Mutational analysis of a minibinder against an N-acetyltransferase domain-containing protein

The target was an N-acetyltransferase domain-containing protein, or possibly one domain of it, from unclassified Candidatus Hydrogenedentes. Its site comprised the N-terminus, neighboring strands, and the loops and helices around them.

Target sequence: MIIGTHNVLRFSEPEDAHFYRALYLQGGPKAALLDARREFGAPTLQEIRELLIKSESARAFLFTVEDPEGRLRGWCGLRALNIEASFCEMFMVFAAPEEYAGPMADETMEALLDRAFNRLGLQKVLATCLDSEETLHACLLRHGFRSCGVQRDVLYGKEGWRGLDTLALDRAAYASHPATGPGPGATVP

Starting 66-residue minibinder: MVREILPELLRKLGEEVAKLEEVTEDAVDRVIHRLFRKFKEKYGPKYMKDIREAFQIVVDMIDEIF

Here is the predicted structure of the unmutated complex.
């Protein structure tokens, strides 16, 4: 459990499935919620519940982001953990797109990176971002992530094809980045 | 209300940790998450600030141990 000034990160629970399905349906496609093997749109409520139950028995670190009042605000975690190659993927999805520019996103990012680099001792963290996810992209850059490459035309949606950016943060770059980054709206050079 | 919540939390934490076959950081963290759900059910939403403060004290204490 991770408790910040602006958030509480708690383990995902099957009862969160309603909120998670809303994240799949709102605000267009999200890189964090894509499954290349899925031919259909958003998963059903039951499919999300099964994923959450299965993740409880796996070495997955999936969290619901709550505000200080206990309201559900986001979904985040570490997944695709590869101990031998010493990396994982992080993700975070907020219901309100403005949160990616705010202190809740910064606290969530810091908490996930601390777990990945300091508690798990990993060498690299990966994240993905669609070209339509501008505020998430800015948040990743603000925390020291840098693009490894863009796959063009990976998702077809209502507004045409979307590119997928893969970003990385290595342990050395994390260690040289301030533990508490600049406040909201700061840019990374 | 933290004065009432925190003693109850510490007692229940001790009870649940005593049931663990192996006391690891991960096992204790899972106990804390389960207790957080129970305390929200009992005291939420009215006392969410007090719950958060009590759990912050416990999380900080556990981080110092591990």
């Amino acid at each position: 459990m991770i408790i910040g000034t602006h958030n509480v990160l708690r383990f995902s629970e099957p009862e969160d499935a309603h909120f998670y399905r809303a994240l799949y349906l709102q605000g267009g496609p999200k890189a964090a919620l894509l499954d290349a093997r899925r031919e259909f749109g958003a998963p059903t409520l039951q499919e999300i519940r099964e994923l959450l139950i299965k993740s409880e028995s796996a070495r997955a670190f999936l969290f619901t982001v709550e505000d200080p009042e206990g309201r559900l605000r986001g979904w985040c975690g570490l997944r695709a953990l590869n101990i031998e190659a010493s990396f994982c993927e992080m993700f975070m999805v907020f219901a309100a797109p403005e949160e990616y520019a705010g202190p809740m996103a910064d606290e969530t990012m810091e908490a996930l990176l601390d777990r990945a680099f300091n508690r798990l001792g990993l060498q690299k963290v990966l994240a993905t971002c669609l070209d339509s996810e501008e505020t998430l992209h800015a948040c990743l850059l603000r925390h020291g992530f840098r693009s490894c490459g863009v796959q063009r035309d990976v998702l077809y949606g209502k507004e045409g094809w979307r590119g997928l950016d893969t970003l990385a943060l290595d342990r050395a770059a994390y260690a040289s980045h301030p533990a508490t980054g600049p406040g909201p709206g700061a840019t990374v050079p | 209300m933290v004065r009432e919540i925190l003693p109850e939390l510490l007692r229940k934490l001790g009870e649940e940790v005593a049931k663990l076959e192996e006391v690891t950081e991960d096992a204790v963290d899972r106990v804390i998450h389960r207790l957080f759900r129970k305390f929200k059910e009992k005291y939420g939403p009215k006392y969410m600030k007090d719950i958060r403060e009590a759990f912050q004290i416990v999380v900080d204490m556990i981080d110092e141990i591990f």

All structures and outcomes were computed, and none was measured. Each step mutated the best design so far, termed the reference, which was replaced only when a variant improved on it.

1. F36I replaced the binder's Phe36, in helix 2, which lay against Met1, Val8 and Arg10 of the target. Calculations indicated that the mutation disfavored complex formation. No reliable binding mode emerged, suggesting that a smaller, branched side chain could not cover this patch as an aromatic ring did.

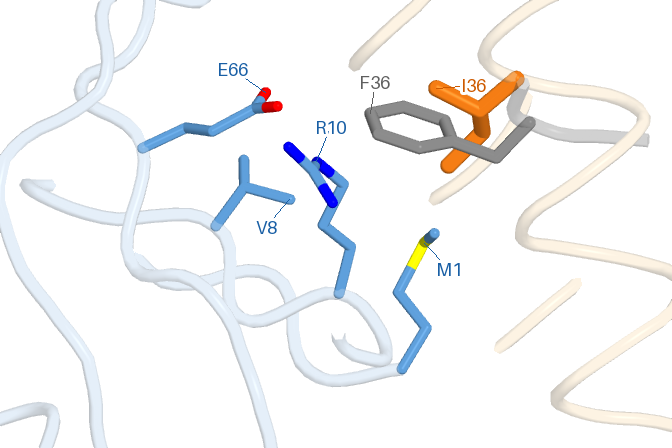
F36I beside target Met1, Val8, Arg10 and Glu66, with the old side chain gray, the new one orange and target residues blue. Here and below, any dashes link polar atoms that lie close in one sampled model; the discussion ignores those that don't recur across predictions.

2. R30Y and F55V altered helices 2 and 3, where Arg30 grazed target Phe11 and Phe55 grazed target Met1 and Ile3. The predicted change in binding was a decrease. The binder could not be placed with confidence, which such marginal contacts did not explain, and neither mutation could be singled out.

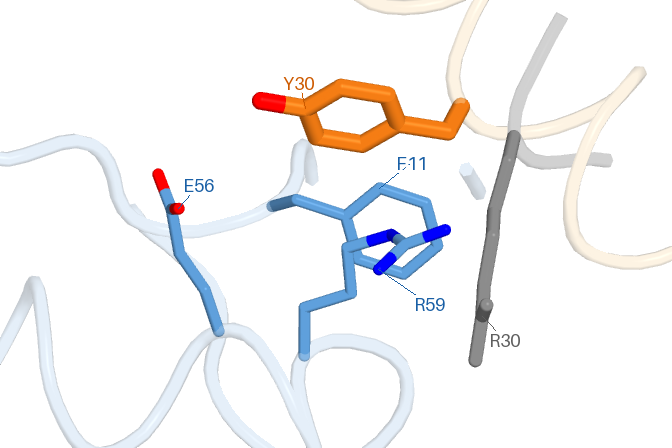
R30Y beside target Phe11, Glu56 and Arg59.

3. V59L enlarged Val59 of helix 3, which only just reached target Met1 and Ile3. As modelled, it was of little consequence for binding and was not retained. Leucine rested against both residues, but extra hydrophobic contact here apparently added little.

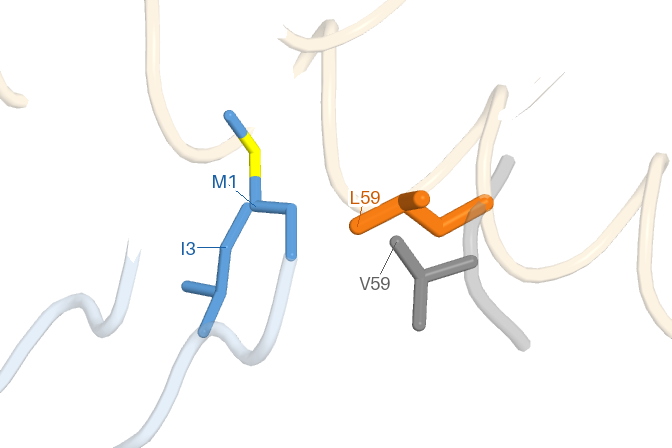
V59L beside target Met1 and Ile3.

4. E25R reversed the charge of Glu25 in helix 2, a salt-bridge partner of target Arg119, while F55E replaced the ring near target Met1 and Ile3. Against the reference, the pair was predicted to be worse. No dependable complex was obtained. Repulsion between arginines, a carboxylate beside nonpolar residues, or both could have been responsible.

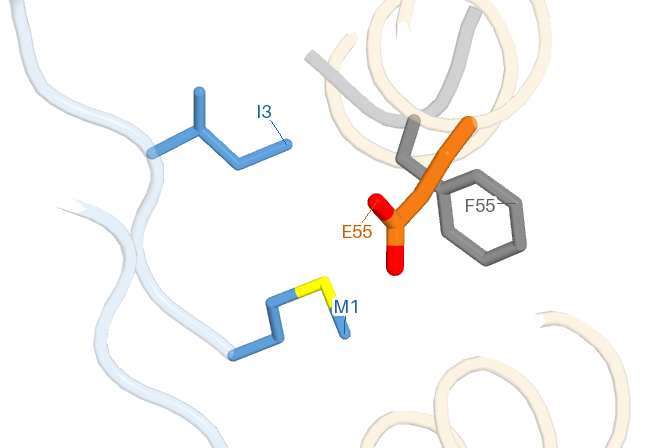
F55E beside target Met1 and Ile3.

5. H33M replaced His33 of helix 2, which contacted target Met1, Arg10 and Phe11 and hydrogen-bonded to the backbone of Met1 and Phe11. Binding after the mutation was predicted to be weaker. The binder's placement became uncertain, perhaps because a long, nonpolar side chain was a poor partner for exposed backbone groups.

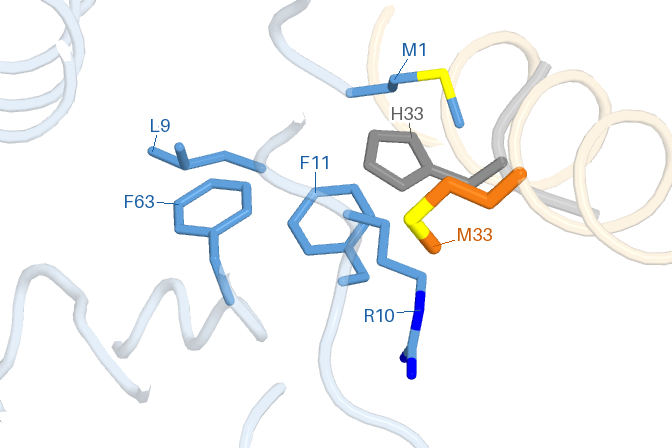
H33M beside target Met1, Arg10 and Phe11.

6. H33F exchanged the same histidine, with its hydrogen bonds to the target backbone, for phenylalanine. The calculations indicated less favorable complex formation. With no well-defined complex to inspect, the likely inference was that a bulky ring lacking polar atoms did not suit this position.

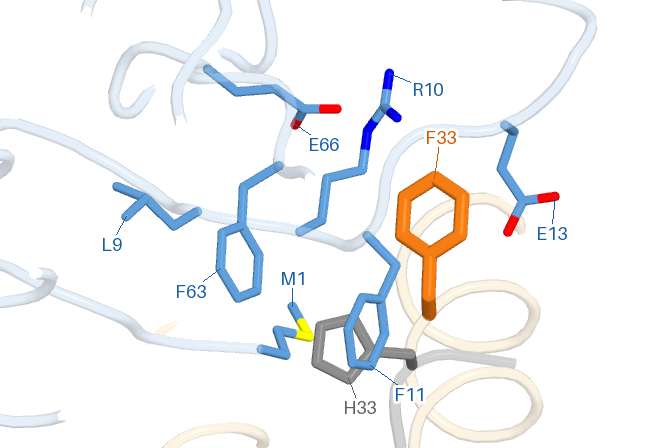
H33F beside target Met1, Arg10, Phe11 and Phe63.

7. F36W and R37V changed neighbors in helix 2: Phe36 covered target Met1, Val8 and Arg10, and Arg37 formed a salt bridge with target Glu13. Predicted binding increased, and the double mutant became the reference. Trp36 kept the ring's contacts and added packing and a hydrogen bond with target Glu66, while Val37 gave up the salt bridge and lay against target Arg10. Elsewhere, binder Asp26 took over from Glu25 in pairing with target Arg119. Binder Arg30 and Lys40 settled against target Phe11 and Glu66, respectively, and binder Arg52 left target Val8. The indole's broad face and NH donor offered a plausible explanation, although its effect was not separated from that of valine.

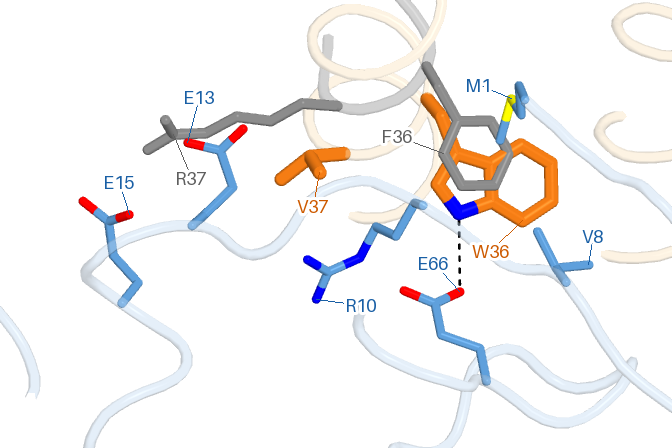
F36W and R37V beside target Met1, Val8, Arg10, Glu13 and Glu66.

8. H33E introduced an acid at His33, which in the new reference touched target Met1, Arg10 and Phe11 and hydrogen-bonded to the Met1 backbone. The variant was computed to be worse than the reference. Glu33 kept all three neighbors but bonded to the Phe11 backbone instead, and binder Lys40 lost its packing against target Gly70. Confining a charged group of this length may have been costly.

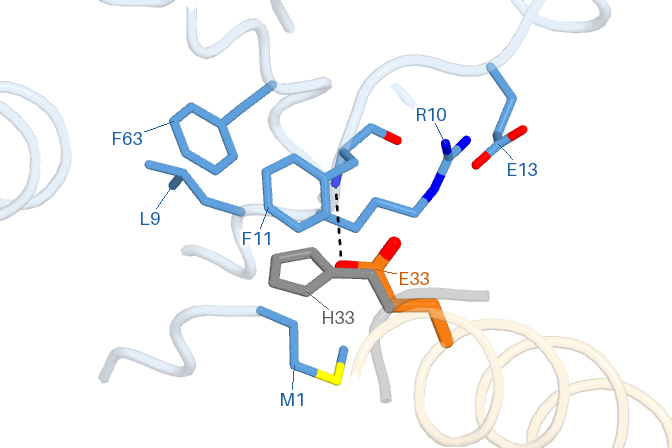
H33E beside target Met1, Arg10, Phe11 and Glu13.

9. R30K substituted lysine for Arg30, which now rested on target Phe11. Predicted binding was about the same, and arginine was kept. Lys30 made the same contact, suggesting that the guanidinium group was not essential to it.

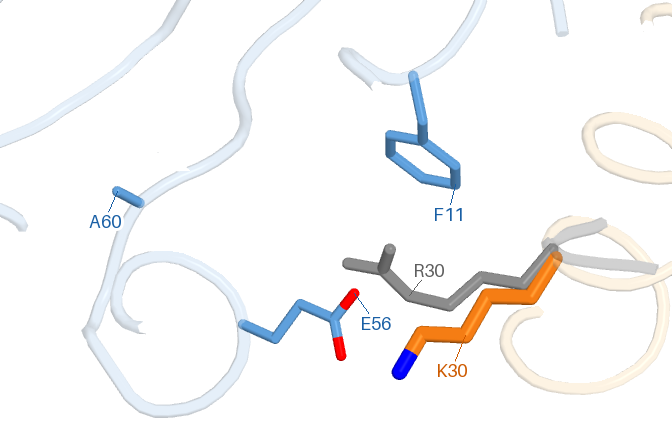
R30K beside target Phe11, Glu56 and Ala60.

10. D29N neutralized Asp29 of helix 2, which hydrogen-bonded to the backbone of target Met1 and paired with target Arg115. Calculations indicated a roughly neutral effect on complex formation, leaving the reference unchanged. Asn29 lost both interactions and merely brushed target Phe11. In possible compensation, binder Glu25 regained its salt bridge to target Arg119 and binder Val59 met target Met1.

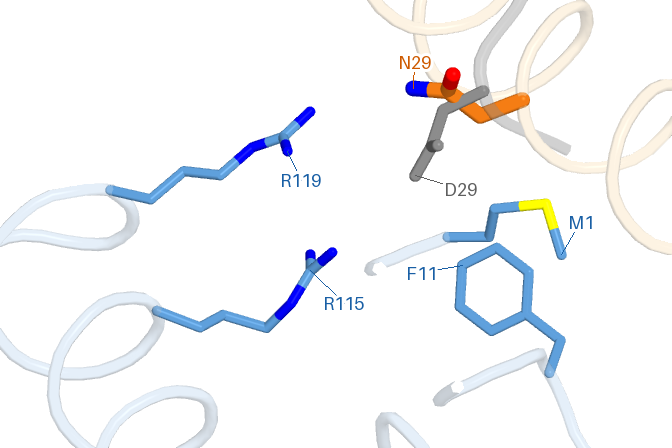
D29N beside target Met1, Phe11, Arg115 and Arg119.

11. H33E was combined with P45E, replacing both the histidine set against target Met1, Arg10 and Phe11 and a loop proline that skimmed target Glu69. The computed effect on binding was a decrease. No reliable arrangement was found. H33E had been unfavorable alone and might have sufficed, so the role of P45E remained unresolved.

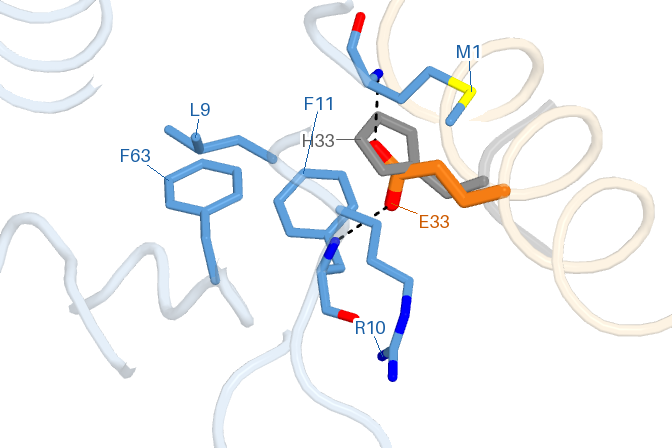
H33E beside target Met1, Leu9, Arg10 and Phe11.

12. D63N removed the charge of Asp63 in helix 3, which had no persistent contact with the target. The prediction read as neither gain nor loss for binding, and the mutation was set aside. Asn63 was likewise unengaged, consistent with a position outside the interface.

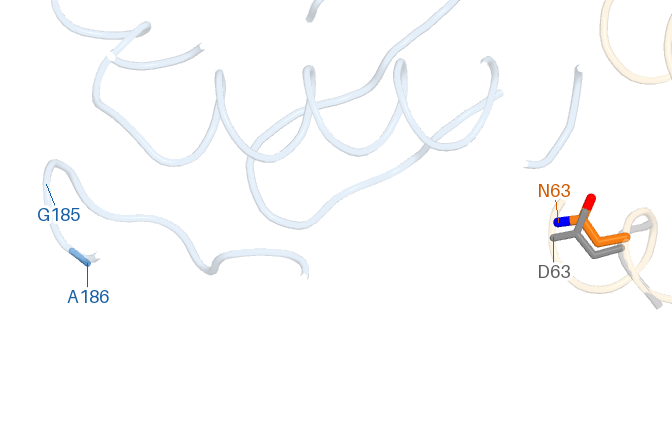
D63N with target Gly185 and Ala186.

13. M48L and F66Y altered Met48 of helix 3, which leaned on target Glu69, and the binder's terminal Phe66, which made no lasting target contact. Relative to the reference, the modelled outcome was worse. The binder had no well-defined position. Branched leucine may have lacked methionine's reach, but an effect of the tyrosine could not be excluded.

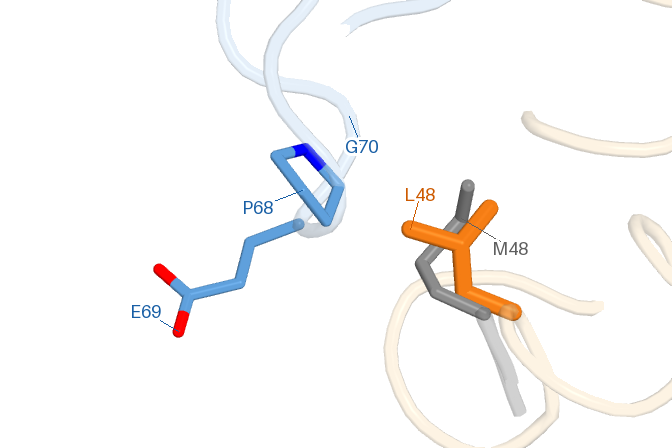
M48L beside target Pro68, Glu69 and Gly70.

14. R30K and H33E together replaced two residues touching target Phe11, of which His33 also engaged target Met1 and Arg10. Binding afterwards was expected to be weaker. Glu33 kept its neighbors and hydrogen-bonded to the backbone of both Met1 and Phe11, but Lys30 had no stable contact. Binder Trp36 lost its packing against target Arg10 and Glu66, and binder Val37 left Arg10. The single mutants pointed to glutamate as the likelier cause, possibly through disturbance of adjacent packing.

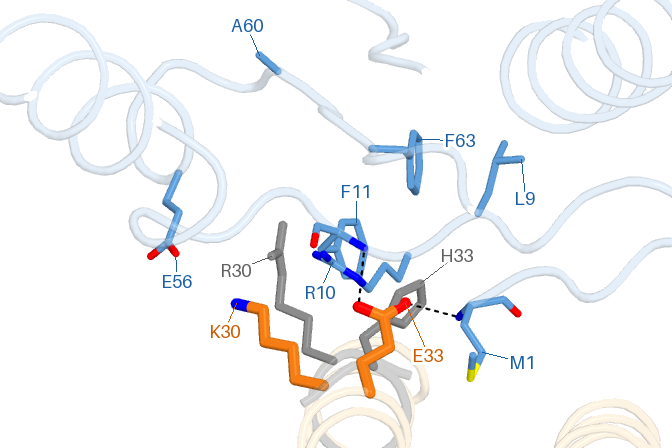
H33E and R30K beside target Met1, Arg10, Phe11 and Glu56.

15. D29W and F55N replaced Asp29, partner of target Arg115 and the Met1 backbone, and Phe55, at the fringe of target Met1 and Ile3. Calculations indicated that the pair disfavored complex formation. No trustworthy geometry resulted. Since Asn29 had shown that charge to be dispensable, tryptophan's bulk or the loss of the Phe55 ring seemed more probable causes.

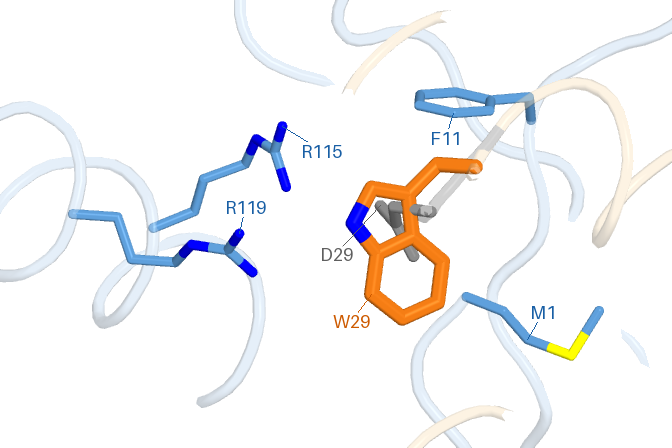
D29W beside target Met1, Phe11, Arg115 and Arg119.

16. H33S shortened His33, which lay among target Met1, Arg10 and Phe11 and bonded to the Met1 backbone. The predicted change in binding was a large increase, and this variant became the reference. Ser33 contacted Arg10 and Phe11 and hydrogen-bonded to the Phe11 backbone. Binder Glu25 gained packing and a salt bridge with target Arg119, and binder Asp26 paired with target Arg115. Because glutamate had made a hydrogen bond there without benefit, serine's small size probably mattered, perhaps letting helix 2 seat more closely.

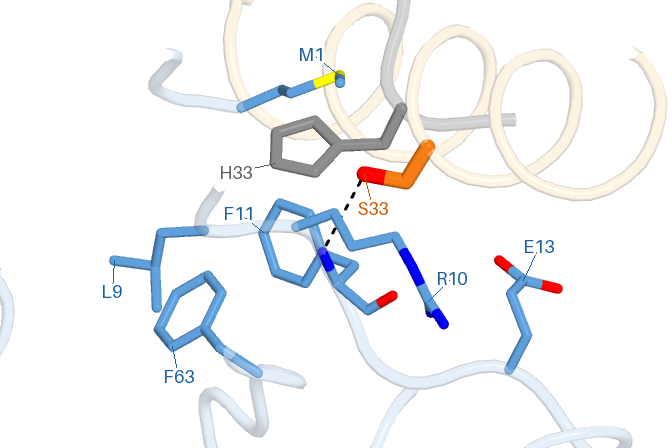
H33S beside target Met1, Arg10 and Phe11.

17. R30M and R34W replaced two arginines of helix 2: Arg30 touched target Phe11 and Glu56, and Arg34 lay against target Glu13 in a salt bridge. On the prediction, the pair made little difference to binding and was not adopted. Met30 retained only Phe11, while Trp34 touched Glu13 without the ion pair. Neither charge appeared essential, although opposing effects could have cancelled.

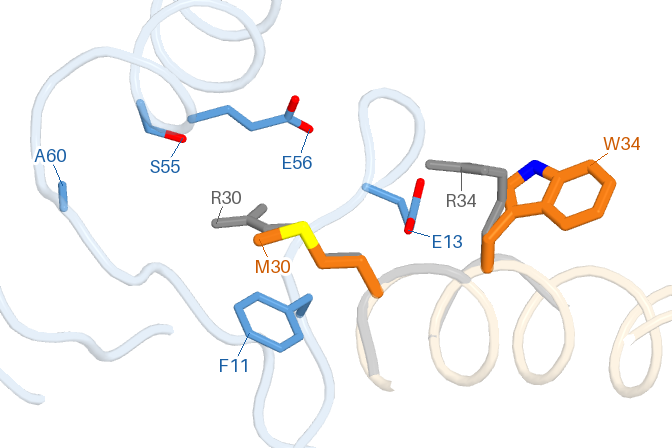
R30M and R34W beside target Phe11, Glu13 and Glu56.

The best design was that of step 16, carrying H33S, F36W and R37V. It was predicted to be far better than the starting design, and its interface was modelled with confidence.

Final sequence: MVREILPELLRKLGEEVAKLEEVTEDAVDRVISRLWVKFKEKYGPKYMKDIREAFQIVVDMIDEIF

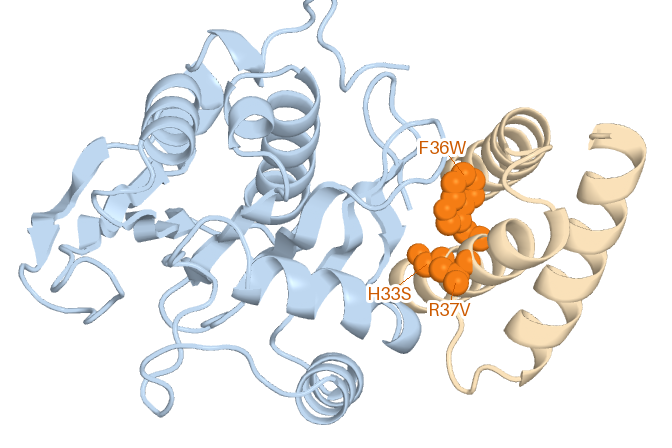
The whole final complex, with the target pale blue, the binder pale orange and side chains that differ from the start as orange spheres.

Overall, the predictions favored an interface carried by binder helix 2. Position 33 was best served by a small, uncharged polar residue at the backbone of target Phe11. Position 36 favored a large aromatic over target Met1, Val8 and Arg10, with tryptophan, tested only alongside Val37, also bonding to target Glu66. Around this core, binder Glu25, Asp26 and Asp29 faced the basic patch of target Arg115 and Arg119, binder Lys40 paired with target Glu66, and binder Ile32 covered target Met1. In helix 3, Met48, Arg52, Phe55 and Gln56 spanned target Met1, Ile3, Pro68 and Glu69.

The binder tolerated conservative changes at positions 29, 30, 59 and 63 without predicted gain. The predictions argued against methionine, phenylalanine or glutamate at position 33 and isoleucine at position 36. They also disfavored every variant that replaced Phe55 or Met48 or reversed the charge of Glu25, although that evidence came only from paired mutations.